The site on this target, a YdhG-like domain-containing protein from Alphaproteobacteria, poses a mixed chemical problem. Aromatic and aliphatic side chains lie among polar groups on its strands, with tyrosine and lysines in the loops. A binder has to cover greasy surface while accommodating groups that would otherwise bond to water. Every structure and binding effect described here is inferred by computation, not observed.

Target sequence: MTGRKTSAEVEAYLDQIPEPQRALLERIRDVVWAEAPDAEEVIAYGIPTFKLSGNLVHYAAFKNHLSFFPGGTAHNEALKDELQGYRIAKGTIQFTLDKPLPDDLVRKIVRLRIAENRELAAARKASKKKG

Starting design, a 63-residue minibinder: MLENILRALLPEEPGFTRERARRIVANMTPEQRRRVEAVLAGGDRAEQAAVLAQLIEDIEADQ

Folding the sequences together gives this model.
Amino acid sequence: MTGRKTSAEVEAYLDQIPEPQRALLERIRDVVWAEAPDAEEVIAYGIPTFKLSGNLVHYAAFKNHLSFFPGGTAHNEALKDELQGYRIAKGTIQFTLDKPLPDDLVRKIVRLRIAENRELAAARKASKKKG
Amino acid sequence: MLENILRALLPEEPGFTRERARRIVANMTPEQRRRVEAVLAGGDRAEQAAVLAQLIEDIEADQ
Repeated sequence: MTGRKTSAEVEAYLDQIPEPQRALLERIRDVVWAEAPDAEEVIAYGIPTFKLSGNLVHYAAFKNHLSFFPGGTAHNEALKDELQGYRIAKGTIQFTLDKPLPDDLVRKIVRLRIAENRELAAARKASKKKG
Repeated sequence: MLENILRALLPEEPGFTRERARRIVANMTPEQRRRVEAVLAGGDRAEQAAVLAQLIEDIEADQ
């Protein structure tokens, strides 16, 4: 174990995903762990979910595509050009074997999500101090 | 019931009618129903809707 805080349920999920789809999901995992080494990885909403001061990102395989769930950053104007060519459905980035998500795009999204979660956690802490 | 929840989370757009929702729910396998229920157990409505929209596409394709 590399010190990654994952769960048996996430490993069971991934064991059901055939190659080469599983390799694309593992690639996302590696990028997320590099950026968020203190995150926990669990099943939430029936899919693998990274948590770091709240839900960070999710990933999943579906019948005809794979999905990365970046929270509100799917609509971030700074990512608009890099998201060209990917289908965005309900704030979710869909990708396929022939057009995987570049590591740099995943990294940028994770960094934005870490910053957002950190700010939300600070706001909750300030609110609790006054209560 | 589940039909109403699906329509509330998946906004009414061309093609996601009350009749379509009823058909999807009526033809779900127990495993498909468990997967939908796992989505609904999550706490954030936007996240539920995002996952559910894609899961429902798979379920409907299998029917």

The binder presents mainly its fourth helix and the loop before it. Substitutions are always in the binder, and each trial is compared with the reference, the best design so far.

Asn4, in the first helix, makes no lasting contact with the target. What does Asn4→Gln do?

Prediction: The variant outperforms the starting design in silico and becomes the reference. Gln4 also stays clear of the target, so contacts do not explain the gain.

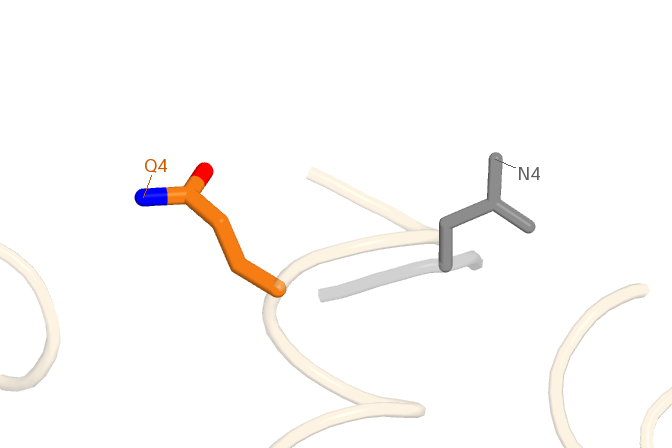
Asn4→Gln, with the old binder overlaid on the new pose, the old side chain gray and the new one orange; target residues, blue in close-ups, are too distant to appear. Only one of the repeated predictions is pictured each time, with dashes for its possible hydrogen bonds; the text counts only contacts that most of the models share.

Gln54, in the fourth helix, rests against target Phe62 and hydrogen-bonds to target His65 and Ser67. How does Gln54→Asp fare?

Prediction: It is predicted to bind far more weakly. The binder adopts a different pose, with Asp54 bonding to target Asn55 and His58. Shorter, charged and unable to donate hydrogen bonds, aspartate probably cannot serve glutamine's partners.

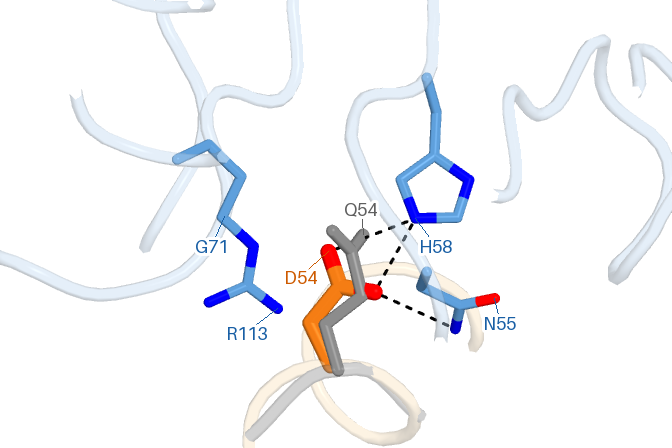
Gln54→Asp near target Asn55 and His58, with the old binder overlaid on the new pose.

Ala38, in the third helix, grazes target Tyr45 and Gly46. What follows from Ala38→Ile?

Prediction: The variant underperforms badly in silico. Ile38 meets Tyr45, and contacts form elsewhere, but binder Gly43 loses its backbone hydrogen bond to that tyrosine and binder Gln48 loses its contact with it. Branching close to the backbone may disturb the fit around Tyr45.

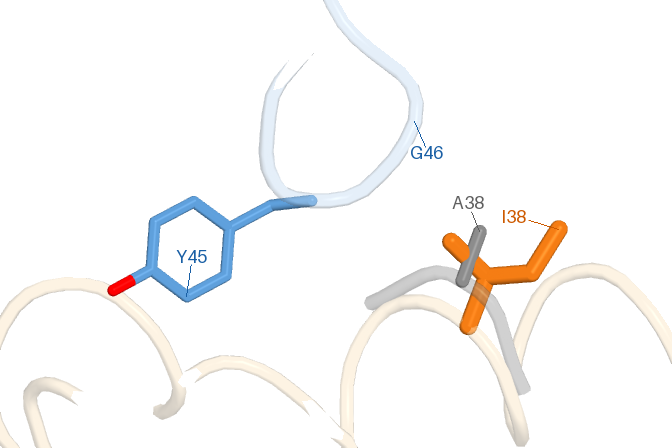
Ala38→Ile beside target Tyr45 and Gly46.

Neighboring Val39 also brushes target Tyr45. What is the effect of Val39→Ile?

Prediction: Modelled binding is much weaker. The pose shifts, leaving Ile39 in faint contact with target Lys90 instead. The original arrangement may lack room for even one more carbon.

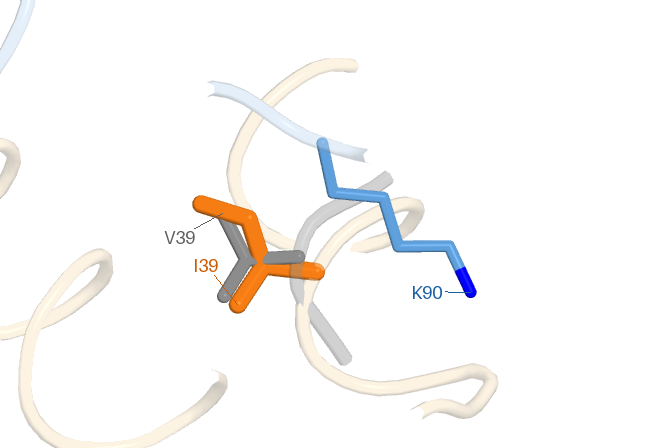
Val39→Ile near target Lys90, with the old binder overlaid on the new pose.

Gly42, in the loop before the fourth helix, lies at the fringe of target Tyr45. How does Gly42→Val compare?

Prediction: It underperforms by a wide margin in silico. Val42 still only skims Tyr45. Despite new contacts along the fourth helix, hydrogen bonds from binder Gly43 to Tyr45 and from binder Glu47 to target His58 disappear. The loop may need a backbone shape that glycine adopts more easily.

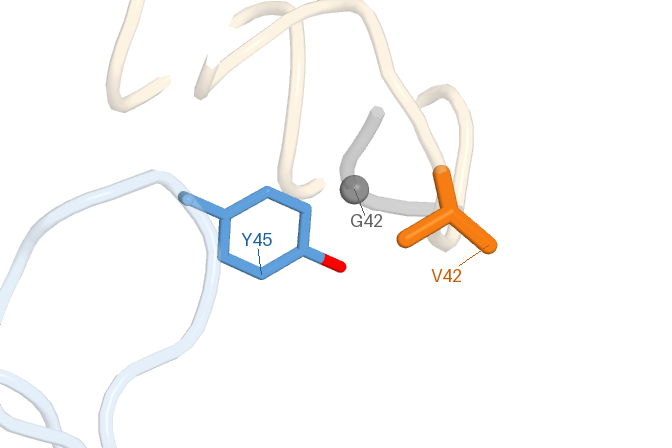
Gly42→Val beside target Tyr45.

Leu55, in the fourth helix, just reaches target Phe62. What happens with Leu55→Phe?

Prediction: The variant is predicted to bind more weakly. Phe55 lies against target Ile47 and Phe62, and binder Ala61 reaches target Lys63. These added contacts do not account for the loss; the ring may fit the binder's own structure less well.

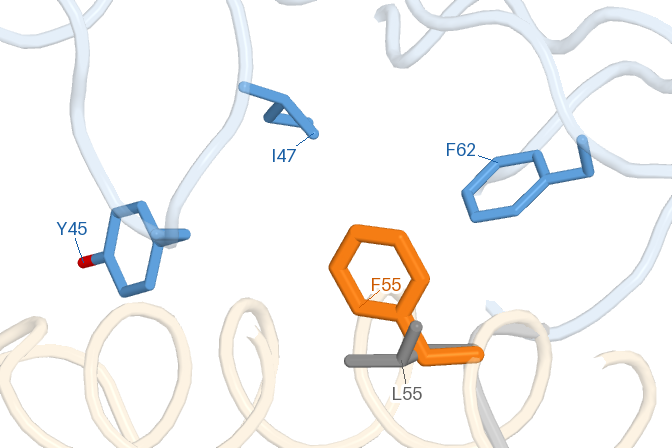
Leu55→Phe with target Tyr45, Ile47 and Phe62.

Gln54 combines contact with target Phe62 and hydrogen bonds to target His65 and Ser67. What does Gln54→Met bring?

Prediction: It underperforms in silico, though less severely than aspartate. Met54 nestles among target Phe62, His65, Thr92 and Gln94, but the hydrogen bonds are gone. Together, the two substitutions suggest that both glutamine's reach and its amide matter.

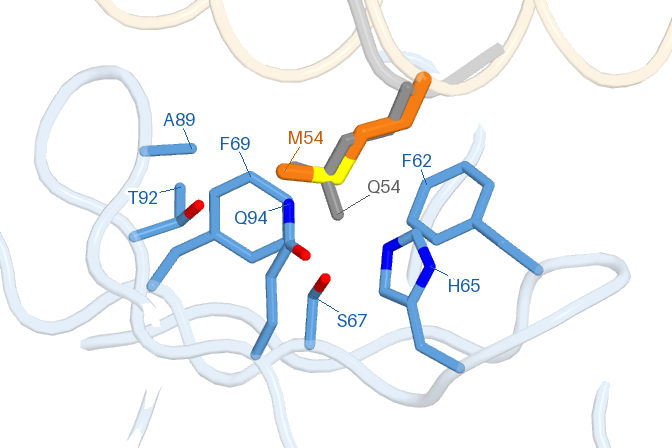
Gln54→Met among target Phe62, His65, Ser67, Thr92 and Gln94.

Glu57, in the fourth helix, has no persistent target partner. How does Glu57→Ile turn out?

Prediction: The variant underperforms heavily in silico, and no reliable pose emerges. Contacts offer no explanation, though replacing a helix-friendly charged residue with a branched hydrophobic one could unsettle the binder.

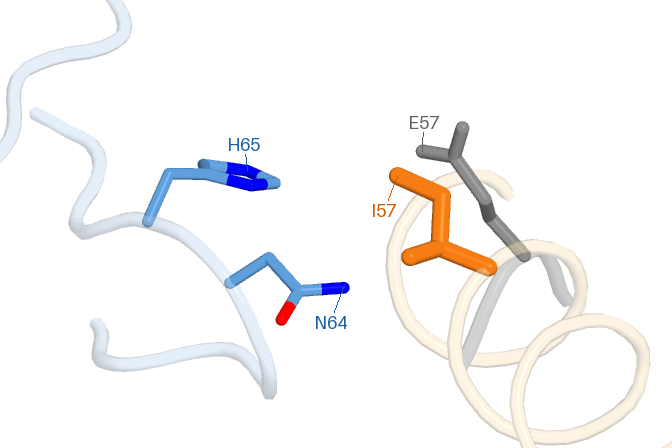
Glu57→Ile near target Asn64 and His65, with the variant overlaid on the earlier design's pose.

Gln48, early in the fourth helix, leans against target Tyr45. What comes of Gln48→Arg?

Prediction: Binding is predicted to be far weaker. Arg48 keeps the tyrosine contact, so the cause is unclear. A positive charge may be unwelcome near a helix's amino end or facing this lysine-rich target.

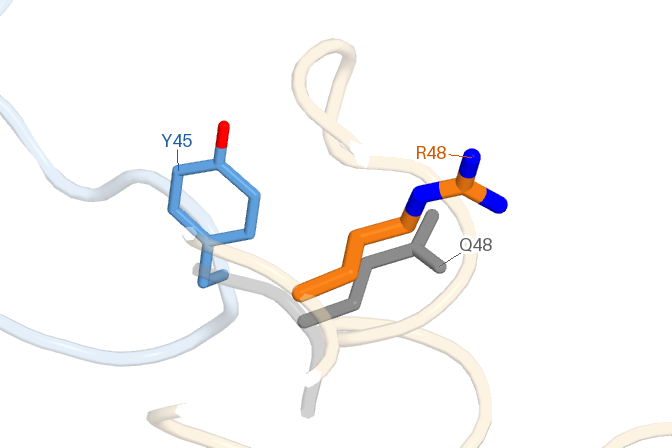
Gln48→Arg beside target Tyr45.

Glu13, in an earlier binder loop, touches target Lys90 and forms a salt bridge with it. What does Glu13→Gln do?

Prediction: It falls far behind the reference in silico. Gln13 still touches Lys90, and binder Glu12 gains a backbone hydrogen bond to it, but the salt bridge is lost, as is the bond from binder Gly43 to target Tyr45. The negative charge probably helps position the binder.

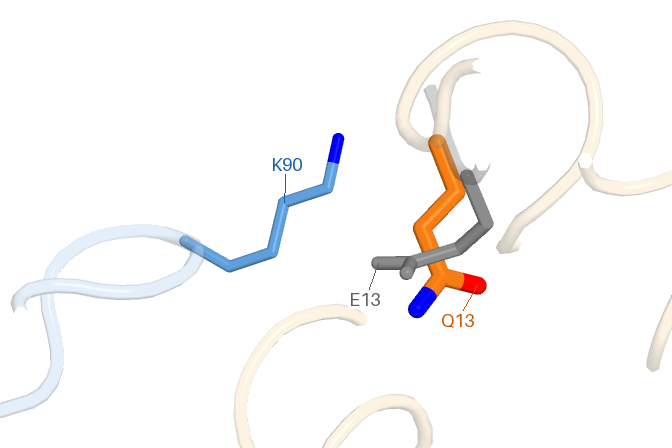
Glu13→Gln beside target Lys90.

Asp44, in the loop before the fourth helix, makes a backbone hydrogen bond to target Tyr45. How does Asp44→Gln fare?

Prediction: Much weaker binding is expected. Gln44 makes only glancing contact with Tyr45, and the bond vanishes, although binder Ala61 gains contact with target Lys63. Aspartate often caps the start of a helix, and may thereby hold this backbone in place.

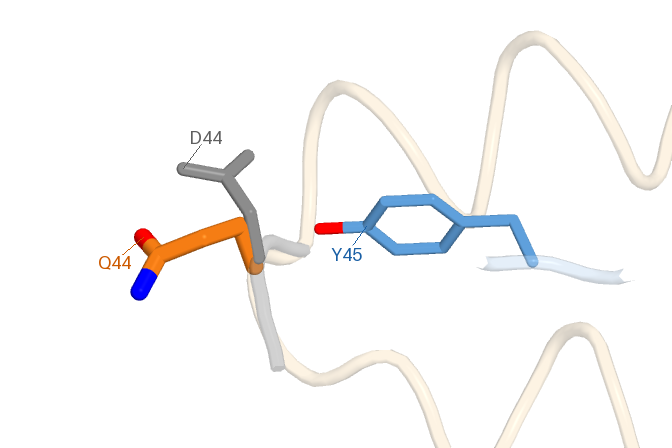
Asp44→Gln beside target Tyr45.

Glu13 pairs with target Lys90 in the reference. What is the effect of Glu13→Asp, which keeps the charge on a shorter side chain?

Prediction: The variant greatly underperforms in silico. Asp13 has no stable target contact, and the bond from binder Gly43 to target Tyr45 is again lost. This position apparently needs length as well as charge.

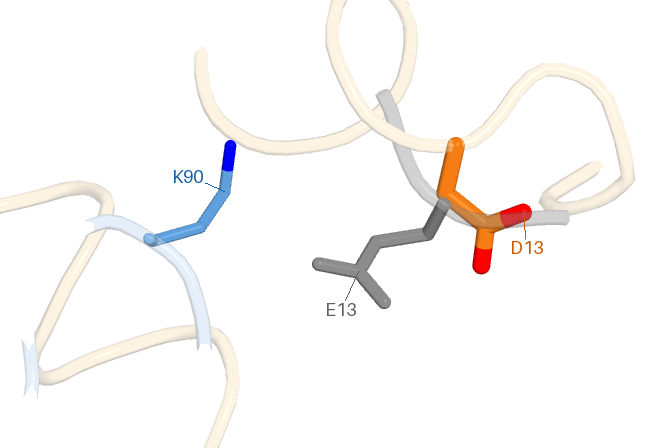
Glu13→Asp near target Lys90.

Ala53, in the fourth helix, also lies against target Lys90. What happens with Ala53→Asp?

Prediction: The variant performs about as well as the reference in silico and is not kept. Asp53 retains the contact and adds a salt bridge to Lys90. Any gain may be offset by aspartate's poor fit in helices or the cost of shedding water.

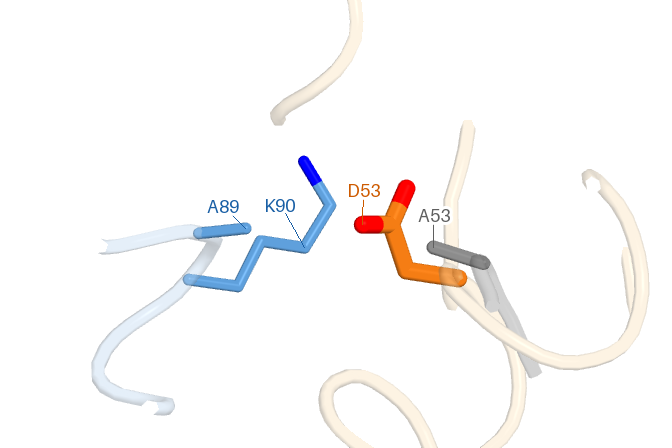
Ala53→Asp with target Ala89 and Lys90.

Ala49, one helical turn earlier, is only just in contact with target Lys90. What follows from Ala49→Asn?

Prediction: It underperforms sharply in silico, with no trustworthy pose from which to read contacts. Asparagine is larger and favors helices less than alanine, so it may disrupt the main binding helix.

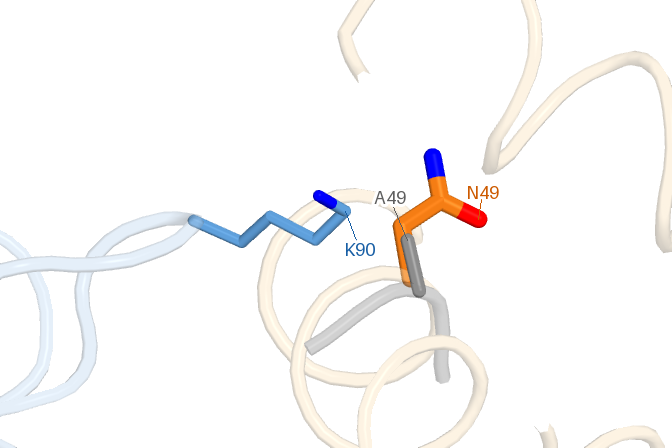
Ala49→Asn near target Lys90.

The reference still has Ala53 against target Lys90. How does Ala53→Ser compare?

Prediction: Modelled binding is essentially unchanged, and alanine stays. Ser53 makes no regular target contact, while binder Gln54 gains a hydrogen bond to target Thr92. Since neither strengthening nor losing the Lys90 contact matters much, this position seems to contribute little.

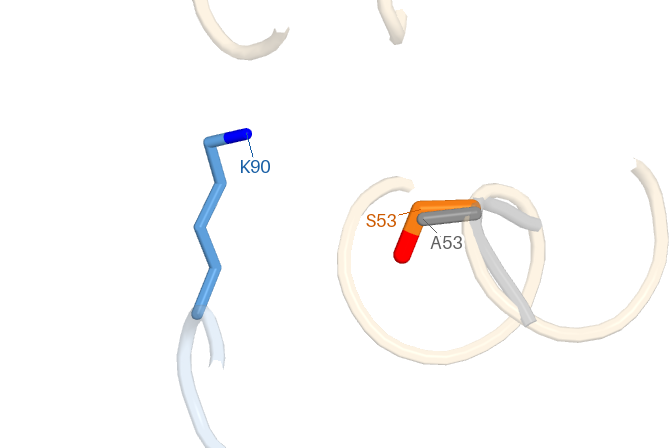
Ala53→Ser near target Lys90.

Binder Glu47, in the fourth helix, hydrogen-bonds to target Tyr45, Asn55 and His58, and presses against both rings. What does Glu47→Ile bring?

Prediction: The variant is predicted to bind more tightly and becomes the reference, retaining Gln4. Binder Ile47 fits against the same residues without the hydrogen bonds, and binder Asp44 now also rests on Tyr45. Covering the rings with hydrocarbon may be more favorable than partly burying a carboxylate.

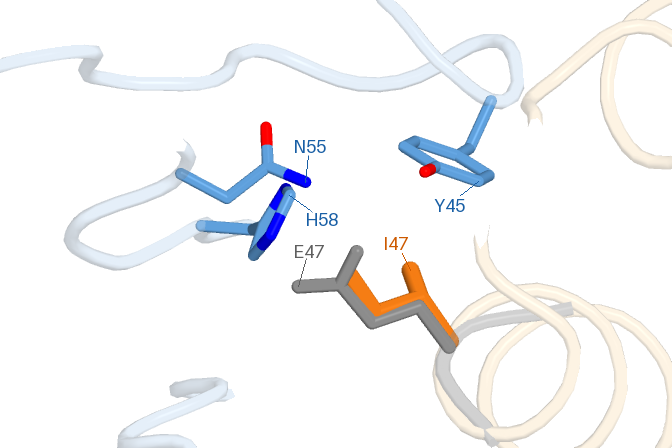
Glu47→Ile with target Tyr45, Asn55 and His58.

In this reference, Ala38 still sits at the edge of target Tyr45 and Gly46. How does Ala38→Met turn out?

Prediction: It is roughly level with the reference in silico and is not adopted. Met38 settles against Gly46. Its flexible, unbranched chain may fit where isoleucine did not, although the two were tried in different references.

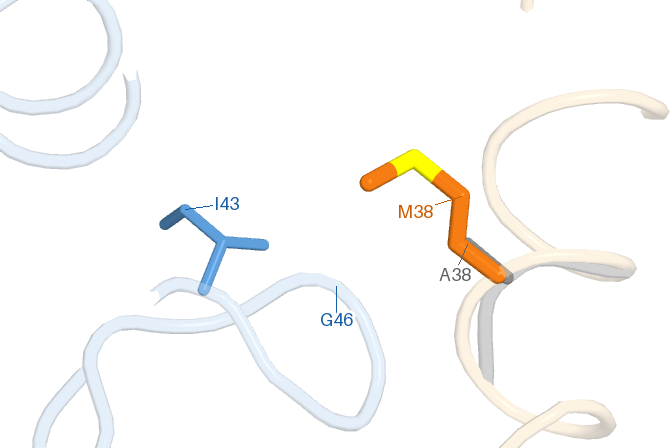
Ala38→Met with target Ile43 and Gly46.

The best design overall carries Asn4→Gln and Glu47→Ile. It is predicted to bind far more tightly than the starting design, with a confidently modelled interface.

Final design: MLEQILRALLPEEPGFTRERARRIVANMTPEQRRRVEAVLAGGDRAIQAAVLAQLIEDIEADQ

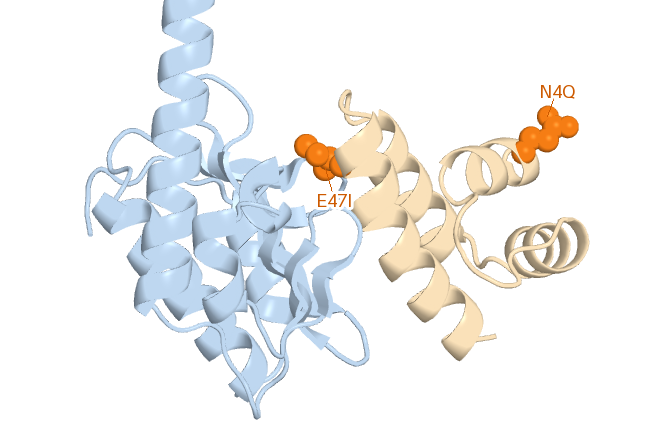
The whole final complex, with the target pale blue, the binder pale orange and the side chains that differ from the start as orange spheres.

The predictions favor a binder that surrounds target Tyr45, using the backbone of Gly43 and Asp44 for hydrogen bonds and Val39, Asp44, Ile47 and Gln48 for close contact. At binder position 47 they prefer hydrophobic isoleucine to glutamate, and at 54 a long, neutral amide that reaches target His65 and Ser67. Binder Ala50 and Val51 cover target Phe69, while Asp58, Ala61 and Asp62 meet target Lys63, the last through a salt bridge; these positions were not varied. Glutamate is favored at binder position 13, although its pairing with target Lys90 is not among the final model's main contacts. Position 53 tolerates aspartate or serine, and Gln4 helps for reasons the interface does not reveal.

The predictions disfavor branched bulk at binder positions 38, 39 and 42, arginine at 48, phenylalanine at 55, and the replacements tried for Asp44, Ala49 and Glu57. Above all, they discourage adding contacts at the expense of the backbone hydrogen bonds to target Tyr45.